# Changing a minibinder against a Butyrivibrio mRNA interferase

The starting design is a 69-residue minibinder that rests its third and fourth helices and its tail loop against strands and neighbouring loops of the target, an mRNA interferase from Butyrivibrio. All structures and effects on binding are computed estimates, presumably reasonable but not measured.

Target sequence: MVRRGEIYLADLGAGVGSEQKGERPVIIVQNNKGNKYSPTVSVVPITTKIHKSAGMPTHVLLGKIAGLDMESACMAEQVMTIDKKRLIARIGKLPENVMSRDIAKALNIQLDLKVGKKRNGKD

Starting design: MTRAEAEALAREYRASMTPEEARDLALFARFFRRVYFQLRADGVSLEERRQIARRLYEINGFSPAVYDD

The predicted pose of the binder on its target:
Amino acid sequence: MVRRGEIYLADLGAGVGSEQKGERPVIIVQNNKGNKYSPTVSVVPITTKIHKSAGMPTHVLLGKIAGLDMESACMAEQVMTIDKKRLIARIGKLPENVMSRDIAKALNIQLDLKVGKKRNGKD
Amino acid sequence: MTRAEAEALAREYRASMTPEEARDLALFARFFRRVYFQLRADGVSLEERRQIARRLYEINGFSPAVYDD
């Protein structure tokens, strides 16, 4: 079963225009109930072109953690839902603090999410 | 690189590892990606690379459960 925070090599296909494409790592950002029962999974793709990440609030620099062998960043603005059949192999997992703080913040910015209370005073 | 050669490399990888190293997914994933992308460079189809990937994980004691039907 795939789990939230895991990193997979995935085949994103050919794509159109600026869509992320090809065989690349992706982060599982879907809740684990969905991960168990759905044929699809929501993911955020990872890039090694980190020079483009400066000043982008929807990018999270990941370094070489979690089975990544090059300096990497994820691109929350490229969040997508794919069929689980596009997943090729599990290559690592991000720490929960990265998922719950950094990835969650980037997704909130991308999707303009407001949930419950005011944030803990850090923007 | 052929399927048989990739599987032989995976067996050599496992044989060279301590028990602790053999359980390290991140370490195995680096080896796996080198083999996987060499197969692609040699023109092995995506469908065959997926089957080989499953075998490499199995040979090294990692679950291929991502491919559950």

The binder's Leu25, Ala29, Phe32, Tyr36 and Phe37 cover a hydrophobic patch that includes target Leu9, Ile88, Ala89 and Ile91. Binder Arg40 and Arg49 pair with target Glu23, and binder Arg33 with target Asp69.

Each mutant is compared with the parent sequence, the best design so far, and its changes carry forward only if it scores higher. Residues belong to the binder unless marked as the target's.

## Mutant 1: leucine 25 to methionine, valine 66 to alanine

What follows from a flexible helix 3 side chain and a smaller tail residue?

Prediction: The mutant scores below the parent sequence. Met25 keeps target Arg90 but loses target Ile91. Ala66 leaves target Tyr8 and Leu87 for the target's N-terminus, and Tyr67 loses its hydrogen bond. Reduced hydrophobic packing may be responsible.

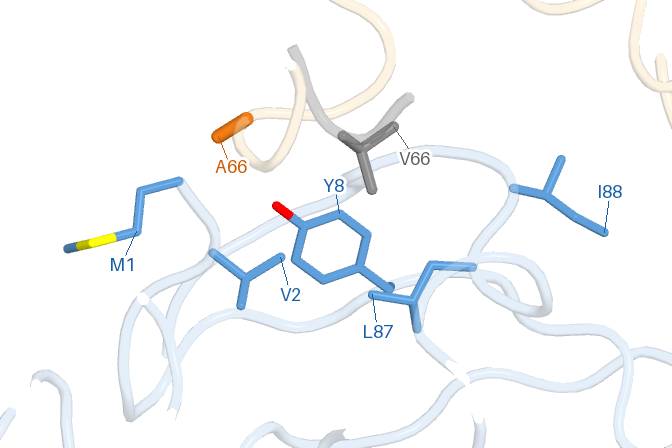
Valine 66 to alanine near target Tyr8 and Leu87, with the old side chain gray, the new one orange and target residues blue. Here and below, any dashes link polar atoms that lie close in one sampled model; the text goes by what most predictions agree on, which may be fewer bonds.

## Mutant 2: leucine 46 to tryptophan, alanine 65 to valine

How does extra bulk fare in helix 4 and the tail?

Prediction: Modelled binding is far weaker. Trp46 hydrogen-bonds to target Asp11. Val65 takes over target Tyr8 and Leu87 from Val66, and Tyr67 loses its bond to target Ile88, suggesting a displaced tail.

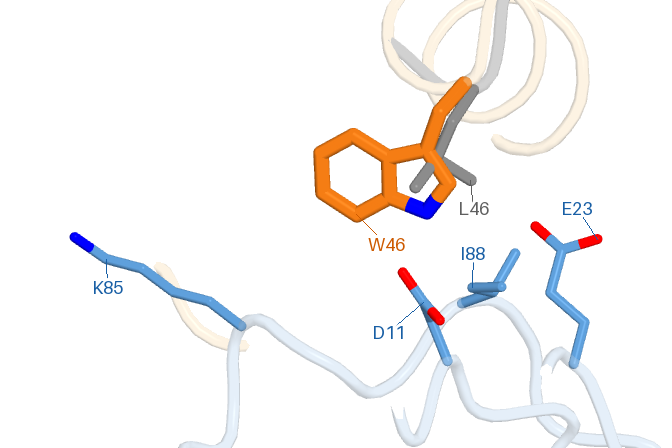
Leucine 46 to tryptophan near target Asp11.

## Mutant 3: arginine 40 to lysine, proline 64 to threonine, alanine 65 to glycine

What comes of another positive side chain and a more flexible tail?

Prediction: This mutant scores higher and becomes the parent sequence. Lys40 preserves the salt bridge to target Glu23. Unlike the proline, Thr64 lies against target Ala89 and bonds backbone to backbone with target Arg90. That pairing may outweigh the hydrogen bond Tyr67 loses.

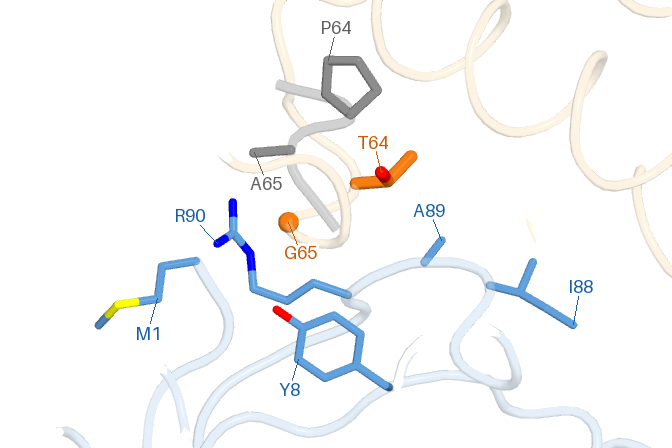
Proline 64 to threonine and alanine 65 to glycine near target Ala89 and Arg90.

## Mutant 4: alanine 26 to serine

Does a hydroxyl on helix 3 matter?

Prediction: The change is expected to enhance affinity and is kept. Alanine only grazes the target, whereas Ser26 hydrogen-bonds to the backbone of target Gly67, the likely source of the gain.

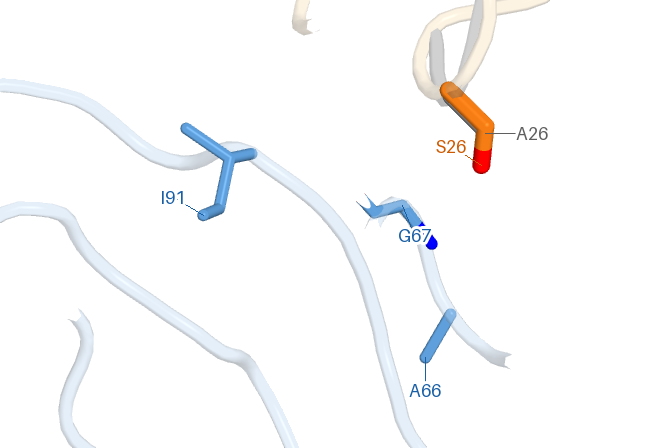
Alanine 26 to serine near target Gly67.

## Mutant 5: phenylalanine 37 to lysine, glycine 65 to methionine

What if helix 3 gains a charge and the tail gains bulk?

Prediction: The pair is inferior by the score. Lys37 trades the ring's packing against target Leu9 and Glu23 for a salt bridge with target Asp69, perhaps a poor exchange. Met65 reaches target Tyr8 and Leu87, while Val66 loses the latter.

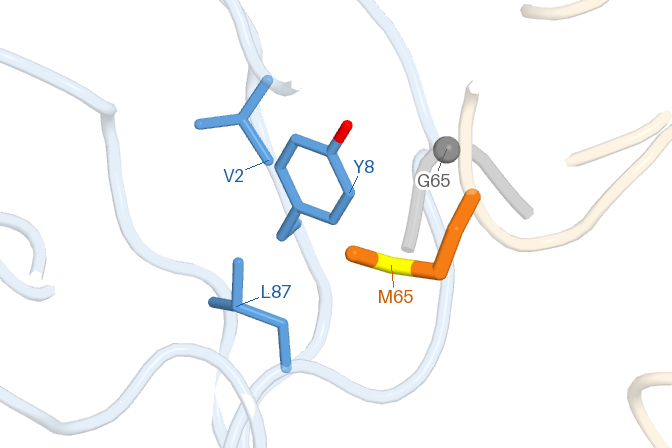
Glycine 65 to methionine near target Tyr8 and Leu87.

## Mutant 6: lysine 40 to asparagine, arginine 50 to aspartate, valine 66 to leucine

How does a less positive face with a larger tail residue compare?

Prediction: It scores far below the parent sequence. No reliable complex emerges, so the new contacts are unknown. Asn40 cannot form a salt bridge with target Glu23, nor can Asp50 donate arginine's hydrogen bonds to the backbone of target Lys85 and Leu87; either may contribute.

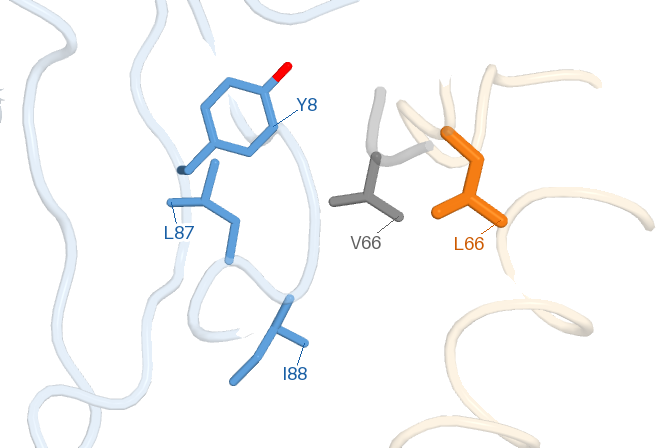
Valine 66 to leucine, laid onto the earlier design's pose, near target Leu87 and Ile88.

## Mutant 7: alanine 8 to glutamate

What does a negative charge on helix 1 do?

Prediction: Expected affinity is essentially unchanged. Neither residue makes lasting contact with the target.

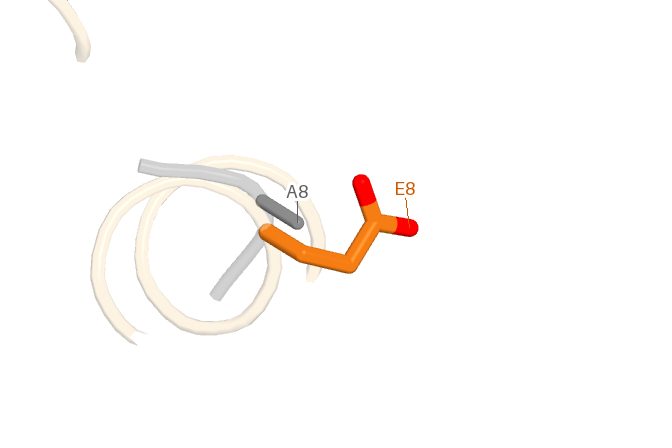
Alanine 8 to glutamate, with no target residue close enough to draw.

## Mutant 8: arginine 33 to histidine, lysine 40 to arginine

What happens when two acidic target residues get new partners?

Prediction: The score is about level. His33 gives up arginine's contacts with target Gly67, Asp69 and Ile91, while Arg40 still pairs with target Glu23. New bonds from Arg30 to the backbone of target Lys64 and Leu68 may compensate.

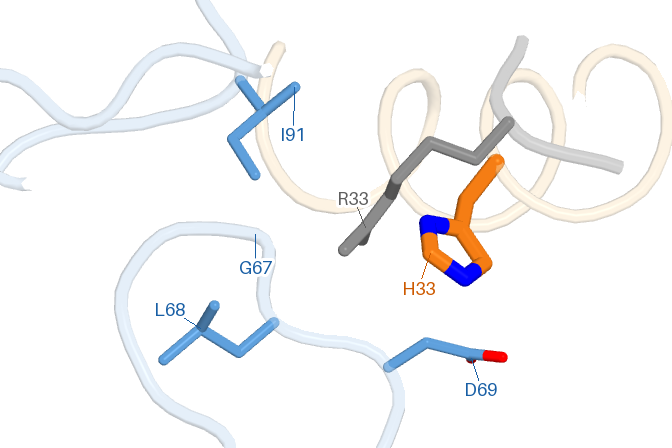
Arginine 33 to histidine near target Asp69.

## Mutant 9: alanine 29 to tyrosine, leucine 46 to histidine

How do added rings on helices 3 and 4 fare?

Prediction: Computed binding is much the same. Tyr29 still meets target Ile91, and His46 adds hydrogen bonds to target Asp11 and Lys85. Losses at Leu25, Ser26 and Phe32 may cancel those gains.

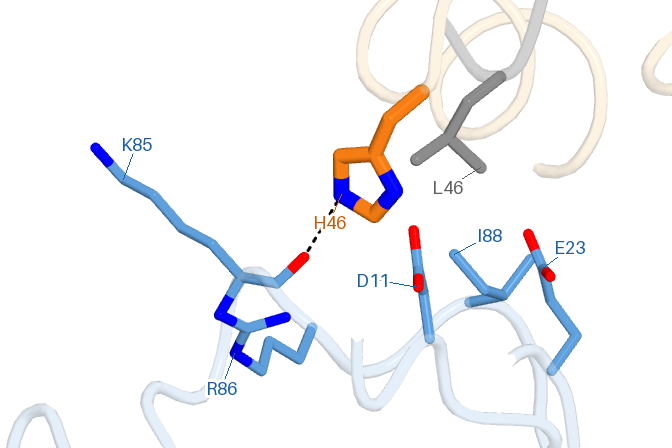
Leucine 46 to histidine near target Asp11 and Lys85.

## Mutant 10: alanine 29 to valine, arginine 33 to asparagine, tyrosine 57 to asparagine

What results from one branched side chain and two short amides?

Prediction: The mutant is far inferior by the score and cannot be placed with confidence. Asparagine may be too short to replace Tyr57 against target Ala89 and Arg90, or Arg33 against target Asp69, but no single cause is isolated.

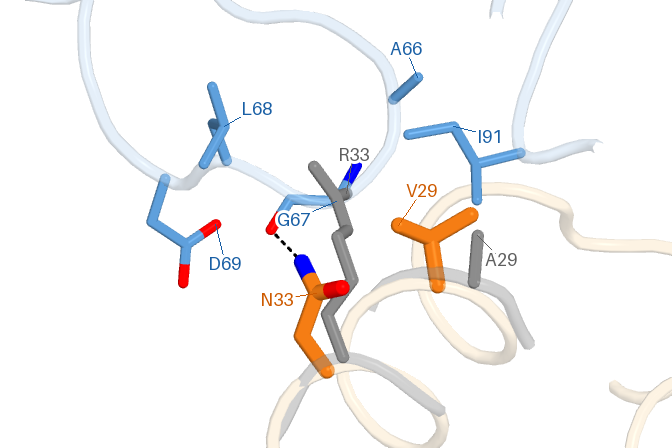
Arginine 33 to asparagine and alanine 29 to valine near target Asp69 and Ile91.

## Mutant 11: arginine 33 to valine, lysine 40 to methionine, arginine 50 to glutamine

What if three positive interface residues become neutral?

Prediction: The mutant is predicted to bind far more weakly. Val33 and Met40 forfeit the salt bridges to target Asp69 and Glu23, and Gln50 holds target Lys85 but not target Leu87. Arg30 and Arg34 now pair with target Asp69, apparently without making up the difference.

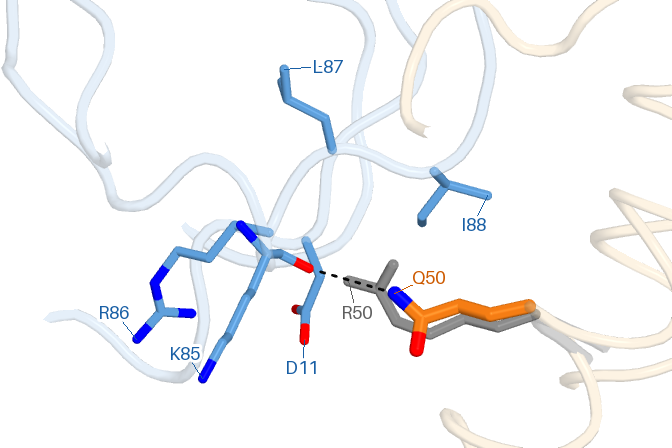
Arginine 50 to glutamine near target Lys85 and Leu87.

## Mutant 12: arginine 33 to lysine

Does the kind of positive side chain matter here?

Prediction: The two score about equally. Lys33 keeps the bonds to target Gly67 and Asp69 but not the packing against target Ile91, so that part of arginine's role seems dispensable.

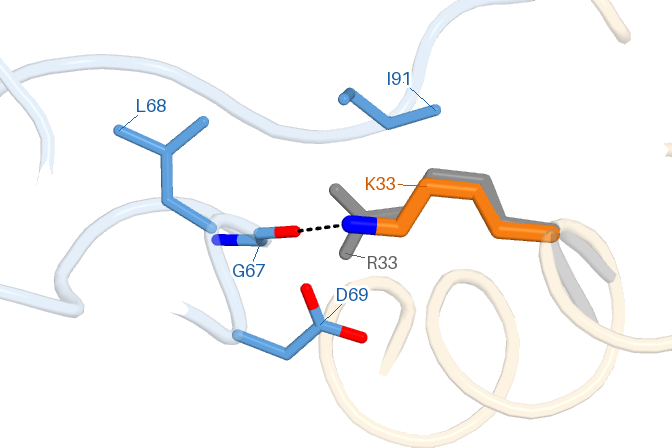
Arginine 33 to lysine near target Gly67 and Asp69.

## Mutant 13: alanine 29 to proline, arginine 30 to serine, arginine 33 to lysine

How does that lysine fare alongside two more helix 3 changes?

Prediction: Together they are expected to reduce affinity sharply. Ser30 bonds to target Asp69 and Pro29 meets target Gly67 and Ile91, but Leu25 and Ser26 lose their hold. Lysine alone is neutral, so suspicion falls on helix distortion by proline or the loss of Arg30.

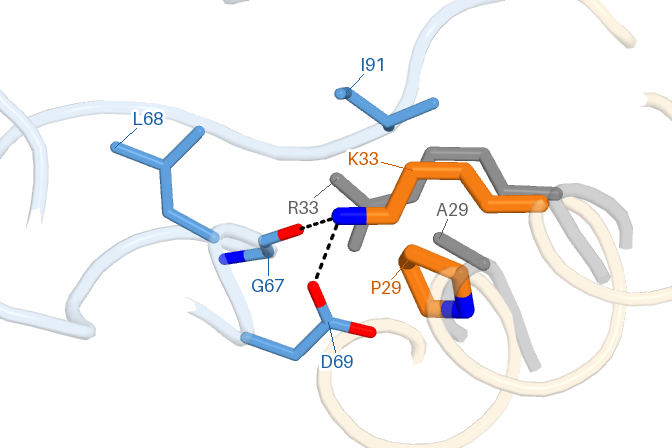
Arginine 33 to lysine and alanine 29 to proline near target Gly67 and Ile91.

## Mutant 14: leucine 25 to isoleucine, arginine 33 to tryptophan

What do a shifted branch and a large ring do on helix 3?

Prediction: Modelled binding is weaker. Trp33 exchanges arginine's polar bonds for packing against target Leu9 and Pro25, while Ile25 loses target Ile91. Either change could carry the cost.

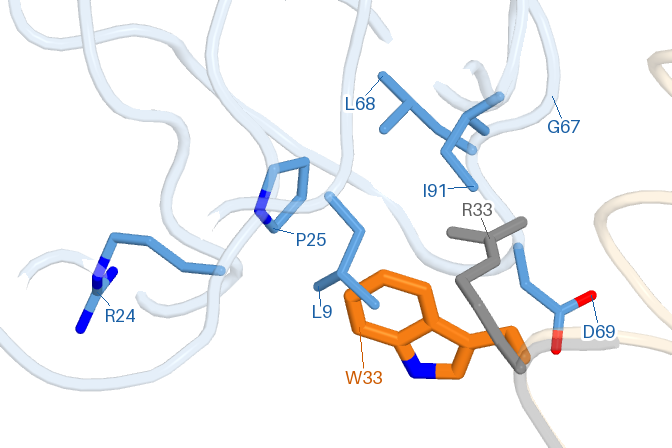
Arginine 33 to tryptophan near target Leu9, Pro25 and Ile91.

## Mutant 15: alanine 29 to glycine, arginine 33 to methionine

What about one less methyl group and a flexible nonpolar side chain?

Prediction: This mutant is predicted to bind more tightly and becomes the parent sequence. Met33 drops the polar bonds and lies against target Leu9, Pro25 and Ile91, perhaps fitting more easily than tryptophan. Gly29 only brushes target Ile91 and may let the helix settle closer: Leu25, Ser26 and Arg30 gain packing, although Ser26 loses its hydrogen bond.

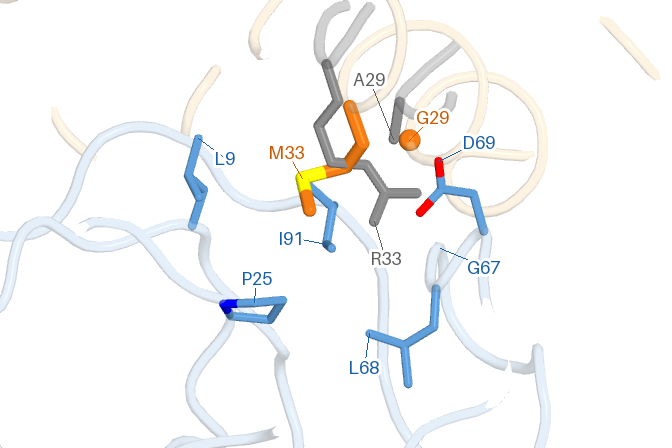
Arginine 33 to methionine and alanine 29 to glycine near target Leu9, Pro25 and Ile91.

## Mutant 16: arginine 34 to lysine, leucine 46 to aspartate, arginine 49 to lysine

How do two lysines and an acid fare near the target's acidic residues?

Prediction: The score hardly moves. Lys34 meets target Asp69, and Lys49 keeps the salt bridge to target Glu23. Asp46 replaces a now marginal leucine and sits near the like charges of target Asp11 and Glu23; the contacts do not explain the lack of a penalty.

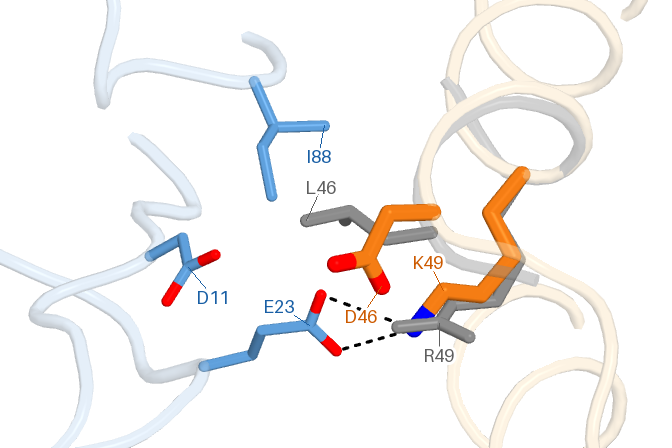
Leucine 46 to aspartate and arginine 49 to lysine near target Asp11 and Glu23.

## Mutant 17: arginine 30 to phenylalanine, tyrosine 36 to arginine

What if charge and aromatic character trade places on helix 3?

Prediction: The mutant scores far below the parent sequence. Phe30 cannot make arginine's bonds to the backbone of target Lys64 and Leu68. Arg36 pairs with target Glu23 but loses target Ile88, and Met33 and Phe37 shed packing, suggesting a loosened hydrophobic centre.

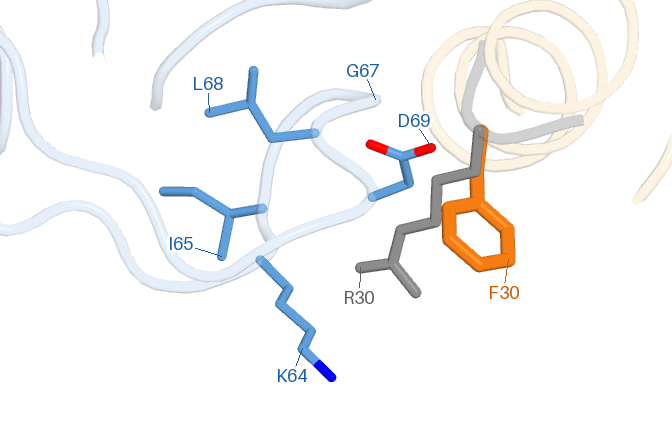
Arginine 30 to phenylalanine near target Lys64 and Leu68.

## The final design

The best design is mutant 15, which scores far above the start. It carries Ser26, Gly29, Met33, Lys40, Thr64 and Gly65, and its interface is predicted with confidence.

Final sequence: MTRAEAEALAREYRASMTPEEARDLSLFGRFFMRVYFQLKADGVSLEERRQIARRLYEINGFSTGVYDD

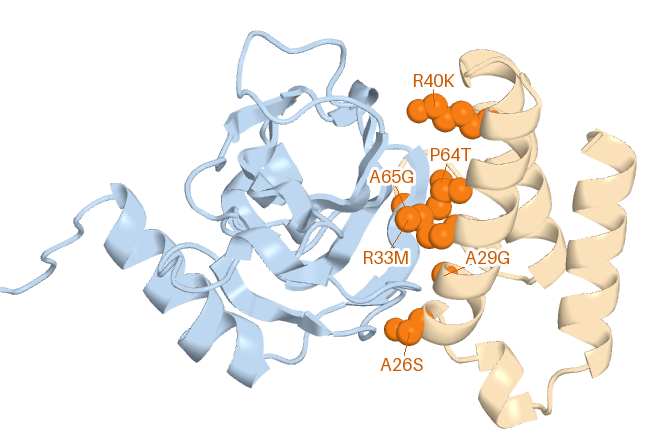
The final complex, with the target pale blue, the binder pale orange and side chains that differ from the start as orange spheres.

## What this target wants

The predictions favor hydrophobic and aromatic side chains at Leu25, Phe32, Met33, Tyr36 and Phe37, covering target Leu9, Pro25, Ile88, Ala89 and Ile91. Position 33 needs no charge when methionine is paired with Gly29, and serine is preferred to alanine at 26.

Around this patch, they favor lysine or arginine at 40 and 49 for target Glu23, and hydrogen bonds to the target's backbone from Arg30, Arg50, Tyr57 and Thr64. In the tail, they favor a small residue at 65, with Val66 against target Tyr8 and Leu87.

They disfavor proline within helix 3, bulk at 65, charged replacements for the rings at 36 and 37, and removal of the positive charges at 30, 40 and 50. These warnings come from combined changes, so each position's share remains an inference.